Scientist: Which surface of the target, the regulatory protein RecX from Ruminobacter, does this 88-residue minibinder cover?

Target: MTDKSLEKAFAYALKLLAKKDYSVYELTGKLKSYCKNSEEIRNIITRLQELNYQSDARCAEMLVRHYIGSGYGRLKIYFEAKNRGVKQDLISACLEEIGTDWESLARDVLMRKYENPGALDYKEKQKAVAFLVRRGFTPSEALKGLKEAAAYAAEED

Starting binder: SDDDDDDDLTEEEREERRRETNREFFEQNKEGLREYRALAQAGLVGDEVREELREMLLEGFDGDPRIAFEAAGDDEEDRAALREIFSQ

In silico complex, binder last:
């Protein structure tokens, strides 16, 4: 690789990071076609980190905020972090700082999906819990969220 | 050669990192799996919840249940939960 190729790799990484945060894992994958070996990639990423252009911690924050705002449970966030190479501990730290009430979030999601959660029969309740589990809530969070959604519906009547 | 030795060591390091990542991910899911077993025994959740847990775990472990069992290690409660989730 020439010095010109390394300059192109650095500029490419800057262009990516200007749009959103990327993990080290993601940038490593994107830089493979620009760099001769892993040492060159490591050096570029280290410079980006020294200049504060790249941060796995910021990538974790972006993931957490995005998925909570979209009504997903914590297991979905851990799954997405794993796929993007963001350490689970960084996600846990973000979640601890935010202090999300997962049962209340699950309740709110169901109240948007169902007109009357209090009127669901047993089979419909099972589907509602399964829907929340698909969104990454634990079974307990999903059940408690459903119970709260049903209670809100009863009180509103 | 030196390059071959570096590649072998790098691949071994990547594989160990992947195993560690899988163990950490399993740790995040461990409570939910144990919750499912308790709640299913109490009749509070059923097959539809099991199927969603199954699909979510398969997605998280590259579609391969063996990776999930590797991540769970030797803990019999965790392995029993996985057997129940992956059963038909």
């Amino acid at each position: 690789m020439t010095d010109k190729s390394l300059e192109k790799a650095f500029a490419y990484a800057l262009k990516l990071l200007a749009k959103k945060d990327y993990s080290v894992y993601e940038l490593t994958g994107k830089l493979k076609s620009y760099c001769k070996n892993s040492e060159e990639i490591r050096n570029i990423i280290t410079r980006l980190q020294e200049l504060n252009y790249q941060s796995d911690a910021r990538c974790a924050e972006m993931l957490v905020r995005h998925y909570i705002g979209s009504g997903y449970g914590r297991l979905k966030i851990y799954f997405e972090a794993k796929n993007r190479g963001v350490k689970q501990d960084l996600i846990s730290a973000c979640l601890e700082e935010i202090g999300t009430d997962w049962e209340s979030l699950a309740r709110d999601v169901l109240m948007r999906k169902y007109e009357n959660p209090g009127a669901l029969d047993y089979k419909e309740k099972q589907k509602a819990v399964a829907f929340l589990v698909r969104r990454g809530f634990t079974p307990s969070e999903a059940l408690k969220g459903l119970k709260e959604a049903a209670a809100y519906a009863a009180e509103e009547d | 050669s030196d390059d071959d030795d570096d590649d072998d060591l790098t691949e071994e390091e990547r594989e160990e990192r992947r195993r560690e990542t899988n163990r950490e991910f399993f740790e995040q899911n461990k409570e939910g799996l144990r919750e499912y077993r308790a709640l299913a025994q109490a009749g509070l959740v059923g097959d539809e919840v099991r199927e969603e847990l199954r699909e979510m775990l398969l997605e998280g472990f590259d579609g391969d249940p063996r990776i999930a069992f590797e991540a769970a290690g030797d803990d019999e409660e965790d392995r029993a939960a996985l057997r129940e989730i992956f059963s038909q």

Colleague: Two binder helices and their connecting loop cover a mostly helical surface, with one patch around target Tyr78, Phe79 and Lys82 and another from Gln126 to Leu143. Nothing is measured: the structures are predicted, and each outcome reflects a computed interface score.

Scientist: What does Val49 to Ala do in binder helix 2?

Colleague: Predicted affinity is much lower. Valine rests against target Val129 and Ala130, which alanine only grazes, so the shorter side chain probably leaves a hydrophobic gap.

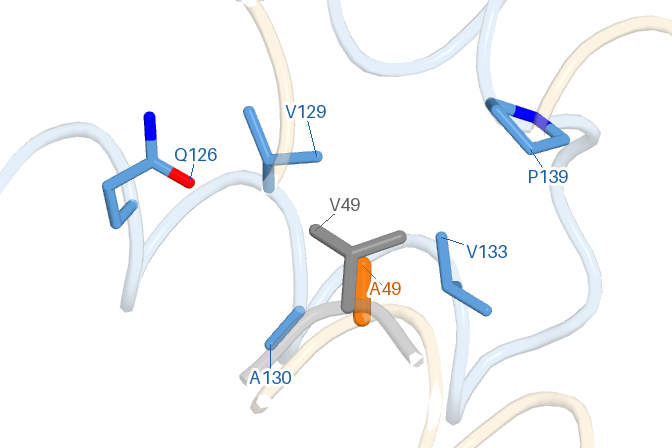
Binder Val49 to Ala, with the old side chain gray, the new one orange, and target residues including Val129 and Ala130 blue. Each close-up shows one of several predicted models, with close polar atoms joined by dashes; some don't hold up in repeat predictions, and the text doesn't count them.

Scientist: And Val45 to Glu, in the connecting loop?

Colleague: It is computed to be strongly unfavorable. Valine meets target Leu143, whereas glutamate merely brushes Gln126, and the backbone hydrogen bond from binder Leu44 to target Gln126 disappears. A charge seems ill suited to this nonpolar spot.

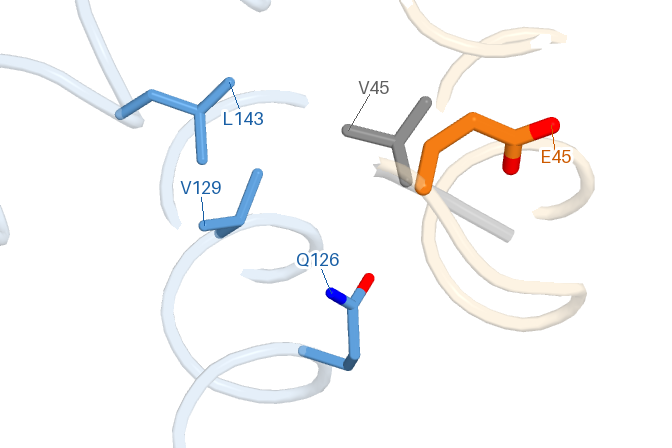
Val45 to Glu, with target Gln126 and Leu143.

Scientist: What about Gln28 to Glu and Ala42 to Ser in helix 1, with Gly60 to Ala in helix 2?

Colleague: That design is inferior by the score. Glu28 hydrogen-bonds to target Ser92 instead of Tyr78, position 42 still has no steady contact, and Ala60 adds packing against target Phe79. The contacts don't single out a cause.

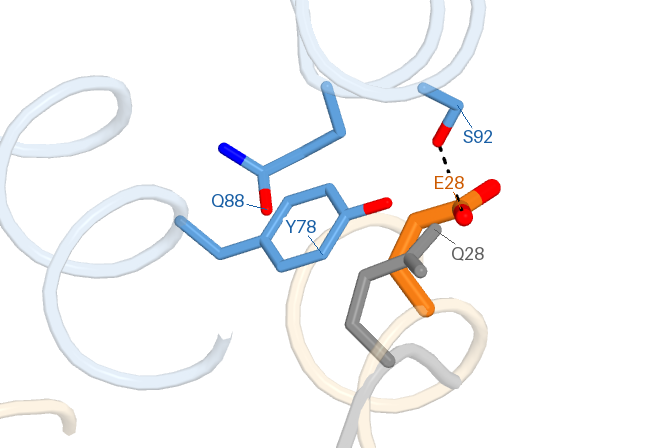
Gln28 to Glu, with target Tyr78, Gln88 and Ser92.

Scientist: How does Val49 to Leu fare?

Colleague: It is predicted to bind far more weakly, and the binder cannot be placed reliably. With alanine also losing, the space beside target Val129 and Ala130 appears to fit valine closely.

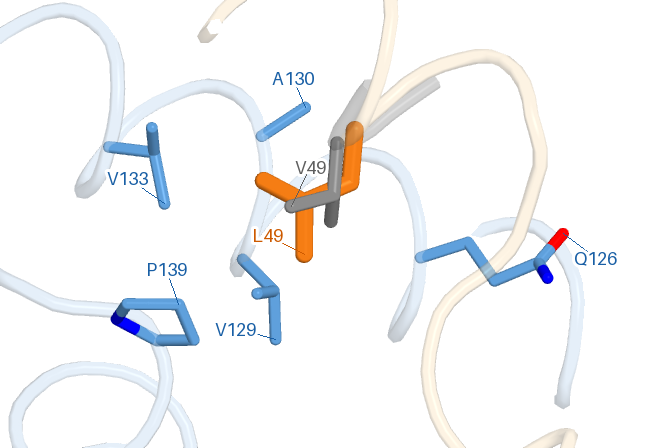
Val49 to Leu, with target Val129, Ala130 and Val133.

Scientist: And Glu35 to Gln, in helix 1?

Colleague: Predicted affinity is higher, making this the current lead. Glutamine keeps the hydrogen bonds to target Thr138 and the Ser140 backbone, and adds packing against Pro139. It sheds a charge while staying polar, though the small contact change leaves the reason uncertain.

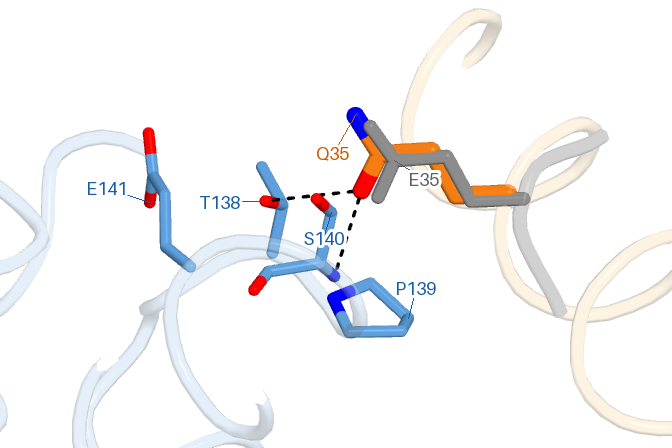
Glu35 to Gln, with target Thr138, Pro139 and Ser140.

Scientist: Keeping Gln35, what does Leu44 to Tyr do in the loop?

Colleague: It is far inferior by the score, with no dependable binding arrangement. In the current lead, leucine touches target Leu143 while its backbone bonds to Gln126. An aromatic ring may be too bulky there.

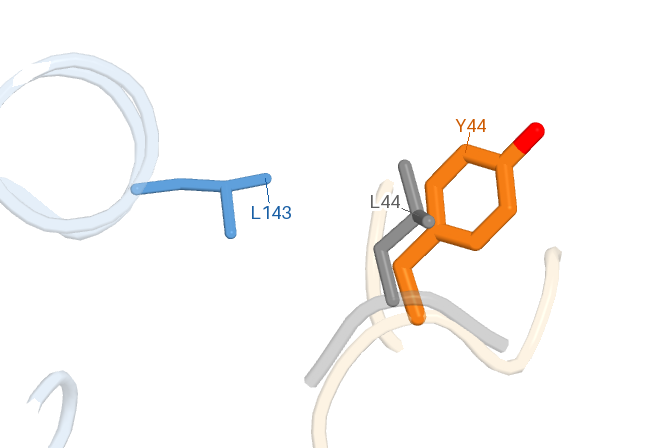
Leu44 to Tyr, overlaid on the earlier pose beside target Leu143.

Scientist: What about Asn22 to Ser, in helix 1?

Colleague: Predicted affinity is much lower, and the binder's placement becomes uncertain. Asparagine hydrogen-bonds to target Lys82, which the shorter serine perhaps cannot reach.

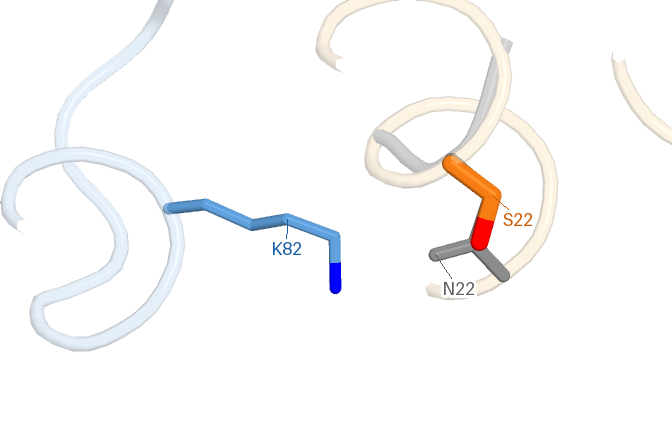
Asn22 to Ser, overlaid on the earlier pose beside target Lys82.

Scientist: And Leu53 to Phe, in helix 2?

Colleague: The mutation is computed to be very unfavorable. Phenylalanine keeps leucine's contact with target Val133 and adds Pro139, but binder Glu52 and Met56 both lose their packing against Val133. The ring plausibly crowds out its neighbors.

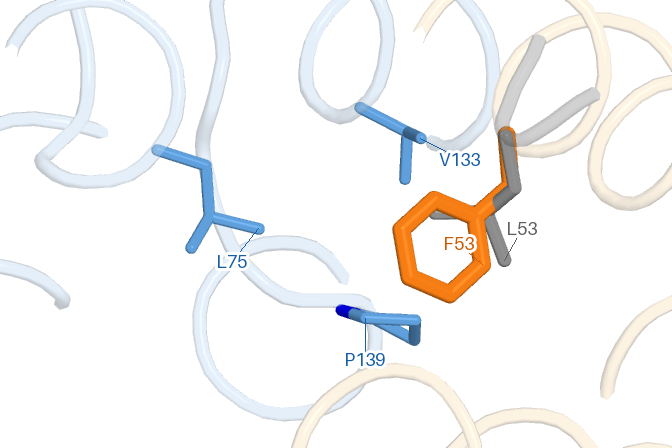
Leu53 to Phe, with target Leu75, Val133 and Pro139.

Scientist: What happens with Gln28 to Ala?

Colleague: The design is predicted to bind much more weakly. Alanine still touches target Tyr78 but loses glutamine's hydrogen bond to it, suggesting that this position benefits from a polar group.

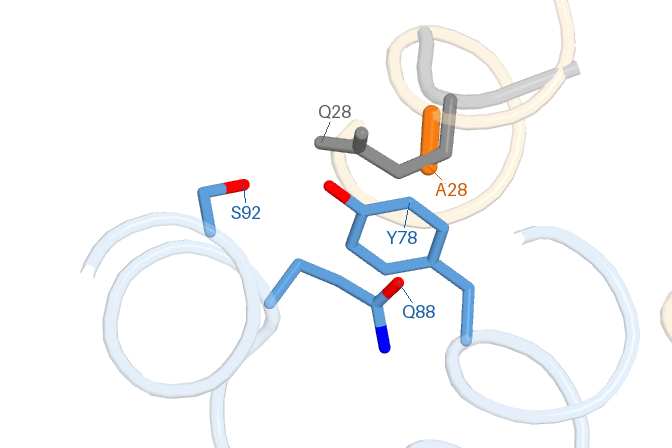
Gln28 to Ala, with target Tyr78, Gln88 and Ser92.

Scientist: Across both helices, how about Asn29 to Gly, Glu48 to Lys and Glu59 to Arg?

Colleague: Together they are far inferior by the score. Position 29 still only skims target Leu75. Lys48 lies against target Lys127, and Arg59 keeps the contact with target Phe79 but sits near Lys76. Charge repulsion could contribute, as could glycine loosening the helix.

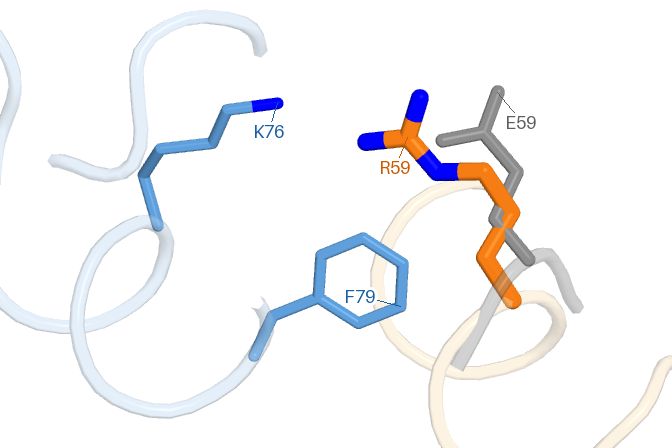
Glu59 to Arg, with target Lys76 and Phe79.

Scientist: And Glu24 to Ser, in helix 1?

Colleague: Predicted affinity is about the same, so the current lead stays. Serine sits more snugly against target Gln88, and binder Asp8 gains a salt bridge to target Arg42, without evident benefit.

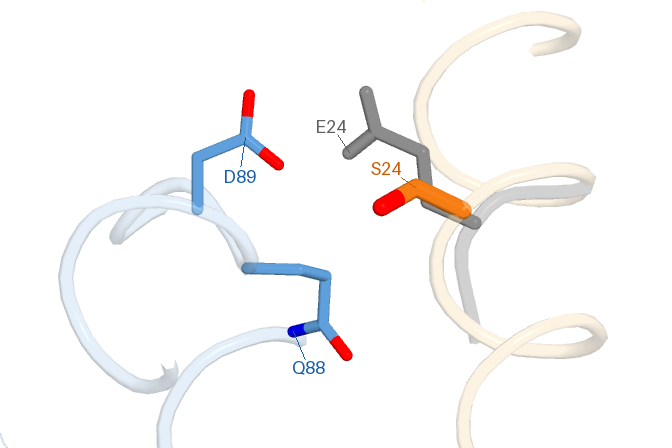
Glu24 to Ser, with target Gln88 and Asp89.

Scientist: What about Asp5 to Phe in the N-terminal tail, with Gln28 to Asn and Asn29 to Ile?

Colleague: This design is predicted to bind more tightly and becomes the current lead. Where Asp5 has no steady partner, Phe5 nestles against target Val24, Arg42 and Ile45. Asn28 stays against target Tyr78 but moves its hydrogen bond to Gln88, and Ile29 firms up the faint contact with target Leu75. Added hydrophobic packing may help, but no single mutation can take the credit.

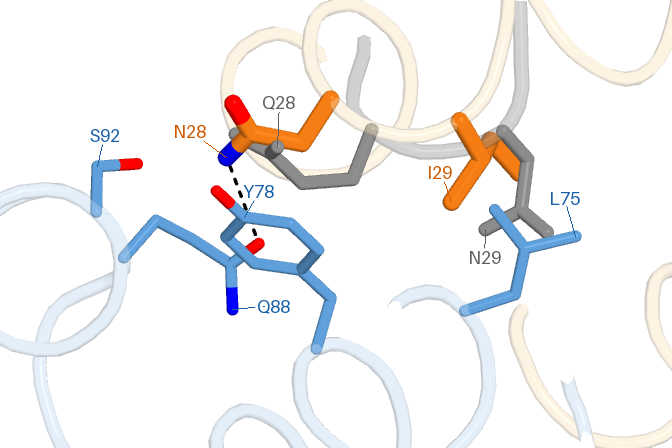
Gln28 to Asn and Asn29 to Ile, with target Leu75, Tyr78 and Gln88.

Scientist: From there, what do Glu24 to Ala, Phe25 to Thr and Gln35 to Arg do in helix 1?

Colleague: They are computed to be strongly unfavorable, leaving no trustworthy pose. In the current lead, Glu24 touches target Gln88, and Phe25 spans target Tyr78, Phe79, Lys82 and Gln88. Losing that ring is one possible cause, and disturbing Gln35's hydrogen bonds is another.

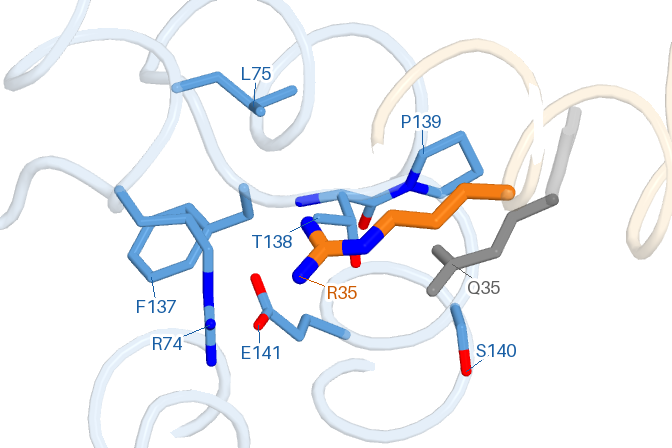
Gln35 to Arg, overlaid on the earlier pose near target Thr138, Pro139 and Ser140.

Scientist: And Tyr36 to His in helix 1, with Met56 to Ala and Glu59 to Leu in helix 2?

Colleague: Predicted affinity is far lower. Position 36 still grazes target Pro139 and position 59 still meets Phe79, but Ala56 loses methionine's reach to Leu75. Binder Gln35 and Val49 also lose packing against target Pro139 and Val133, respectively, so the interface may loosen broadly.

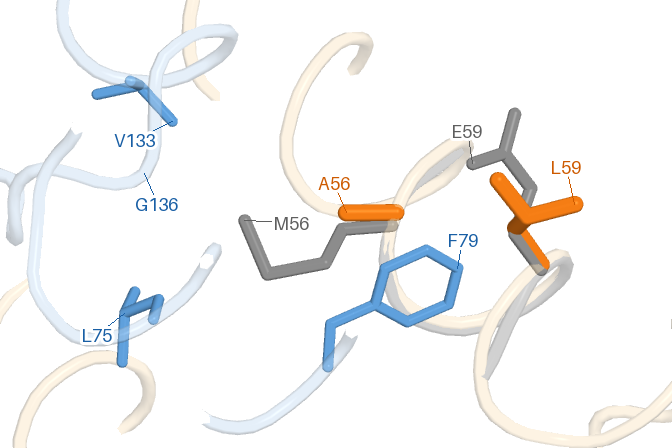
Met56 to Ala and Glu59 to Leu, with target Leu75 and Phe79.

Scientist: What about Phe5 to Asp, Gln35 to Glu and Leu44 to Glu?

Colleague: The design is roughly level by the score, and the current lead stands. Asp5 gives up the patch around target Val24. Glu44 loses target Leu143 but keeps its backbone bond to Gln126, while Glu35 retains all of glutamine's contacts, even Pro139. The contacts don't explain why the losses cost so little.

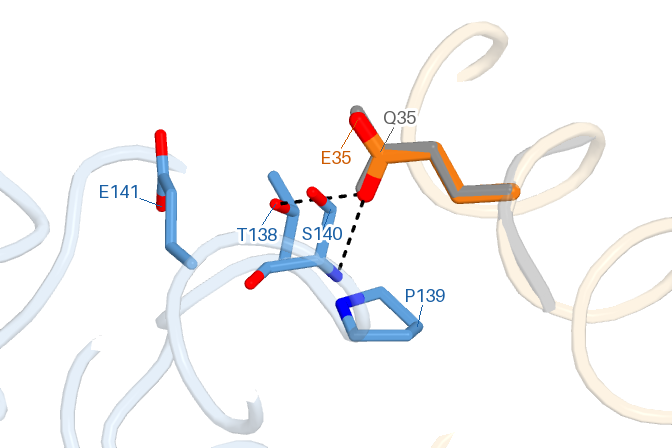
Gln35 to Glu, with target Thr138, Pro139 and Ser140.

Scientist: How do Asp4 to Ile in the tail, Phe25 to Lys and Gly60 to Glu fare?

Colleague: The design is predicted to bind far more weakly and has no reliable placement. Isoleucine cannot make Asp4's salt bridge to target Lys87. The other mutations put charges where Phe25's ring and Gly60's backbone meet target Lys82. Any of these could matter.

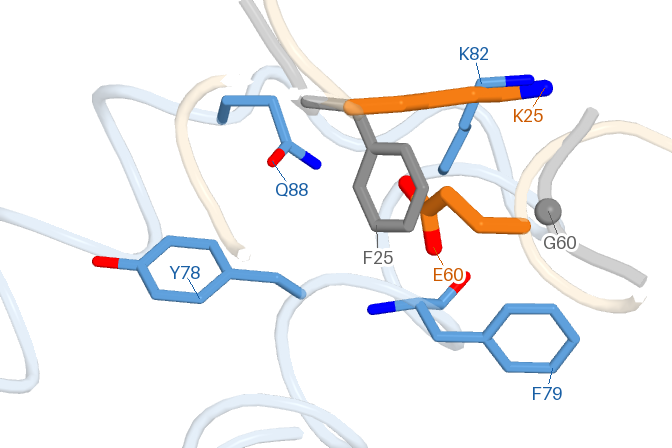
Phe25 to Lys and Gly60 to Glu, overlaid on the earlier pose near target Tyr78, Phe79 and Lys82.

Scientist: And Glu24 to Met, Phe25 to Asn and Glu59 to Leu?

Colleague: That is computed to be highly unfavorable, with the pose unresolved. The original residues lie against target Gln88, Tyr78, Phe79 and Lys82. Every design replacing Phe25 suffers badly, which implicates the ring, although it is never mutated alone.

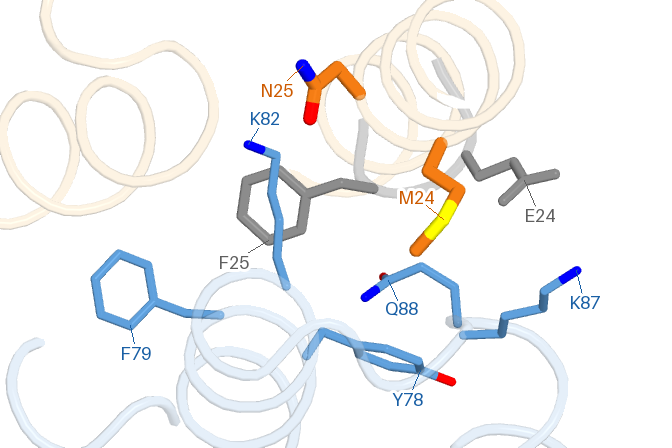
Phe25 to Asn and Glu24 to Met, overlaid on the earlier pose near target Tyr78, Lys82 and Gln88.

Scientist: Which design is best overall?

Colleague: The one carrying Asp5 to Phe, Gln28 to Asn, Asn29 to Ile and Glu35 to Gln. Its predicted affinity is much higher than the starting binder's, and its interface is modelled confidently.

Final binder: SDDDFDDDLTEEEREERRRETNREFFENIKEGLRQYRALAQAGLVGDEVREELREMLLEGFDGDPRIAFEAAGDDEEDRAALREIFSQ

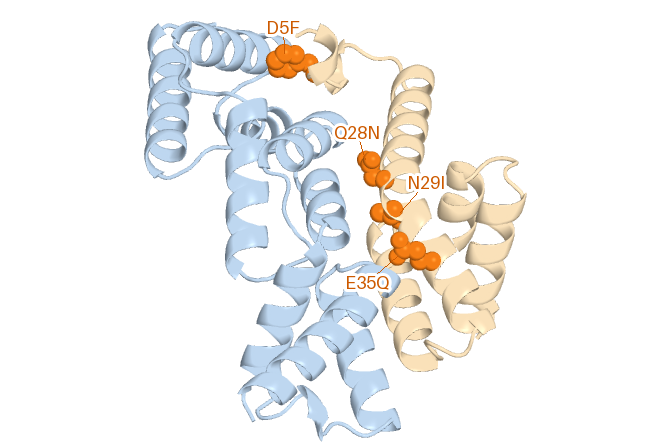
The final complex, with the target pale blue, the binder pale orange and side chains that differ from the start as orange spheres.

Scientist: So what does this target want from a binder?

Colleague: The predictions favor closely fitted nonpolar side chains: binder Val49 against target Val129 and Ala130, Leu53 against Val133, and Val45 near Leu143. Combined mutations suggest, less directly, an aromatic binder residue 25 against target Tyr78 and Phe79, and binder Ile29 and Met56 against target Leu75.

They also favor hydrogen-bonding amides at binder positions 22, 28 and 35, facing target Lys82, Tyr78 or Gln88, and Thr138, respectively. Binder Phe5, Gln35 and Leu44 look negotiable, since they can be replaced together at little predicted cost.

The changes to avoid are resizing binder Val49, putting aromatic rings at 44 or 53, placing glutamate at 45, stripping the amide from 22 or 28, and probably setting positive charges beside the target's lysines.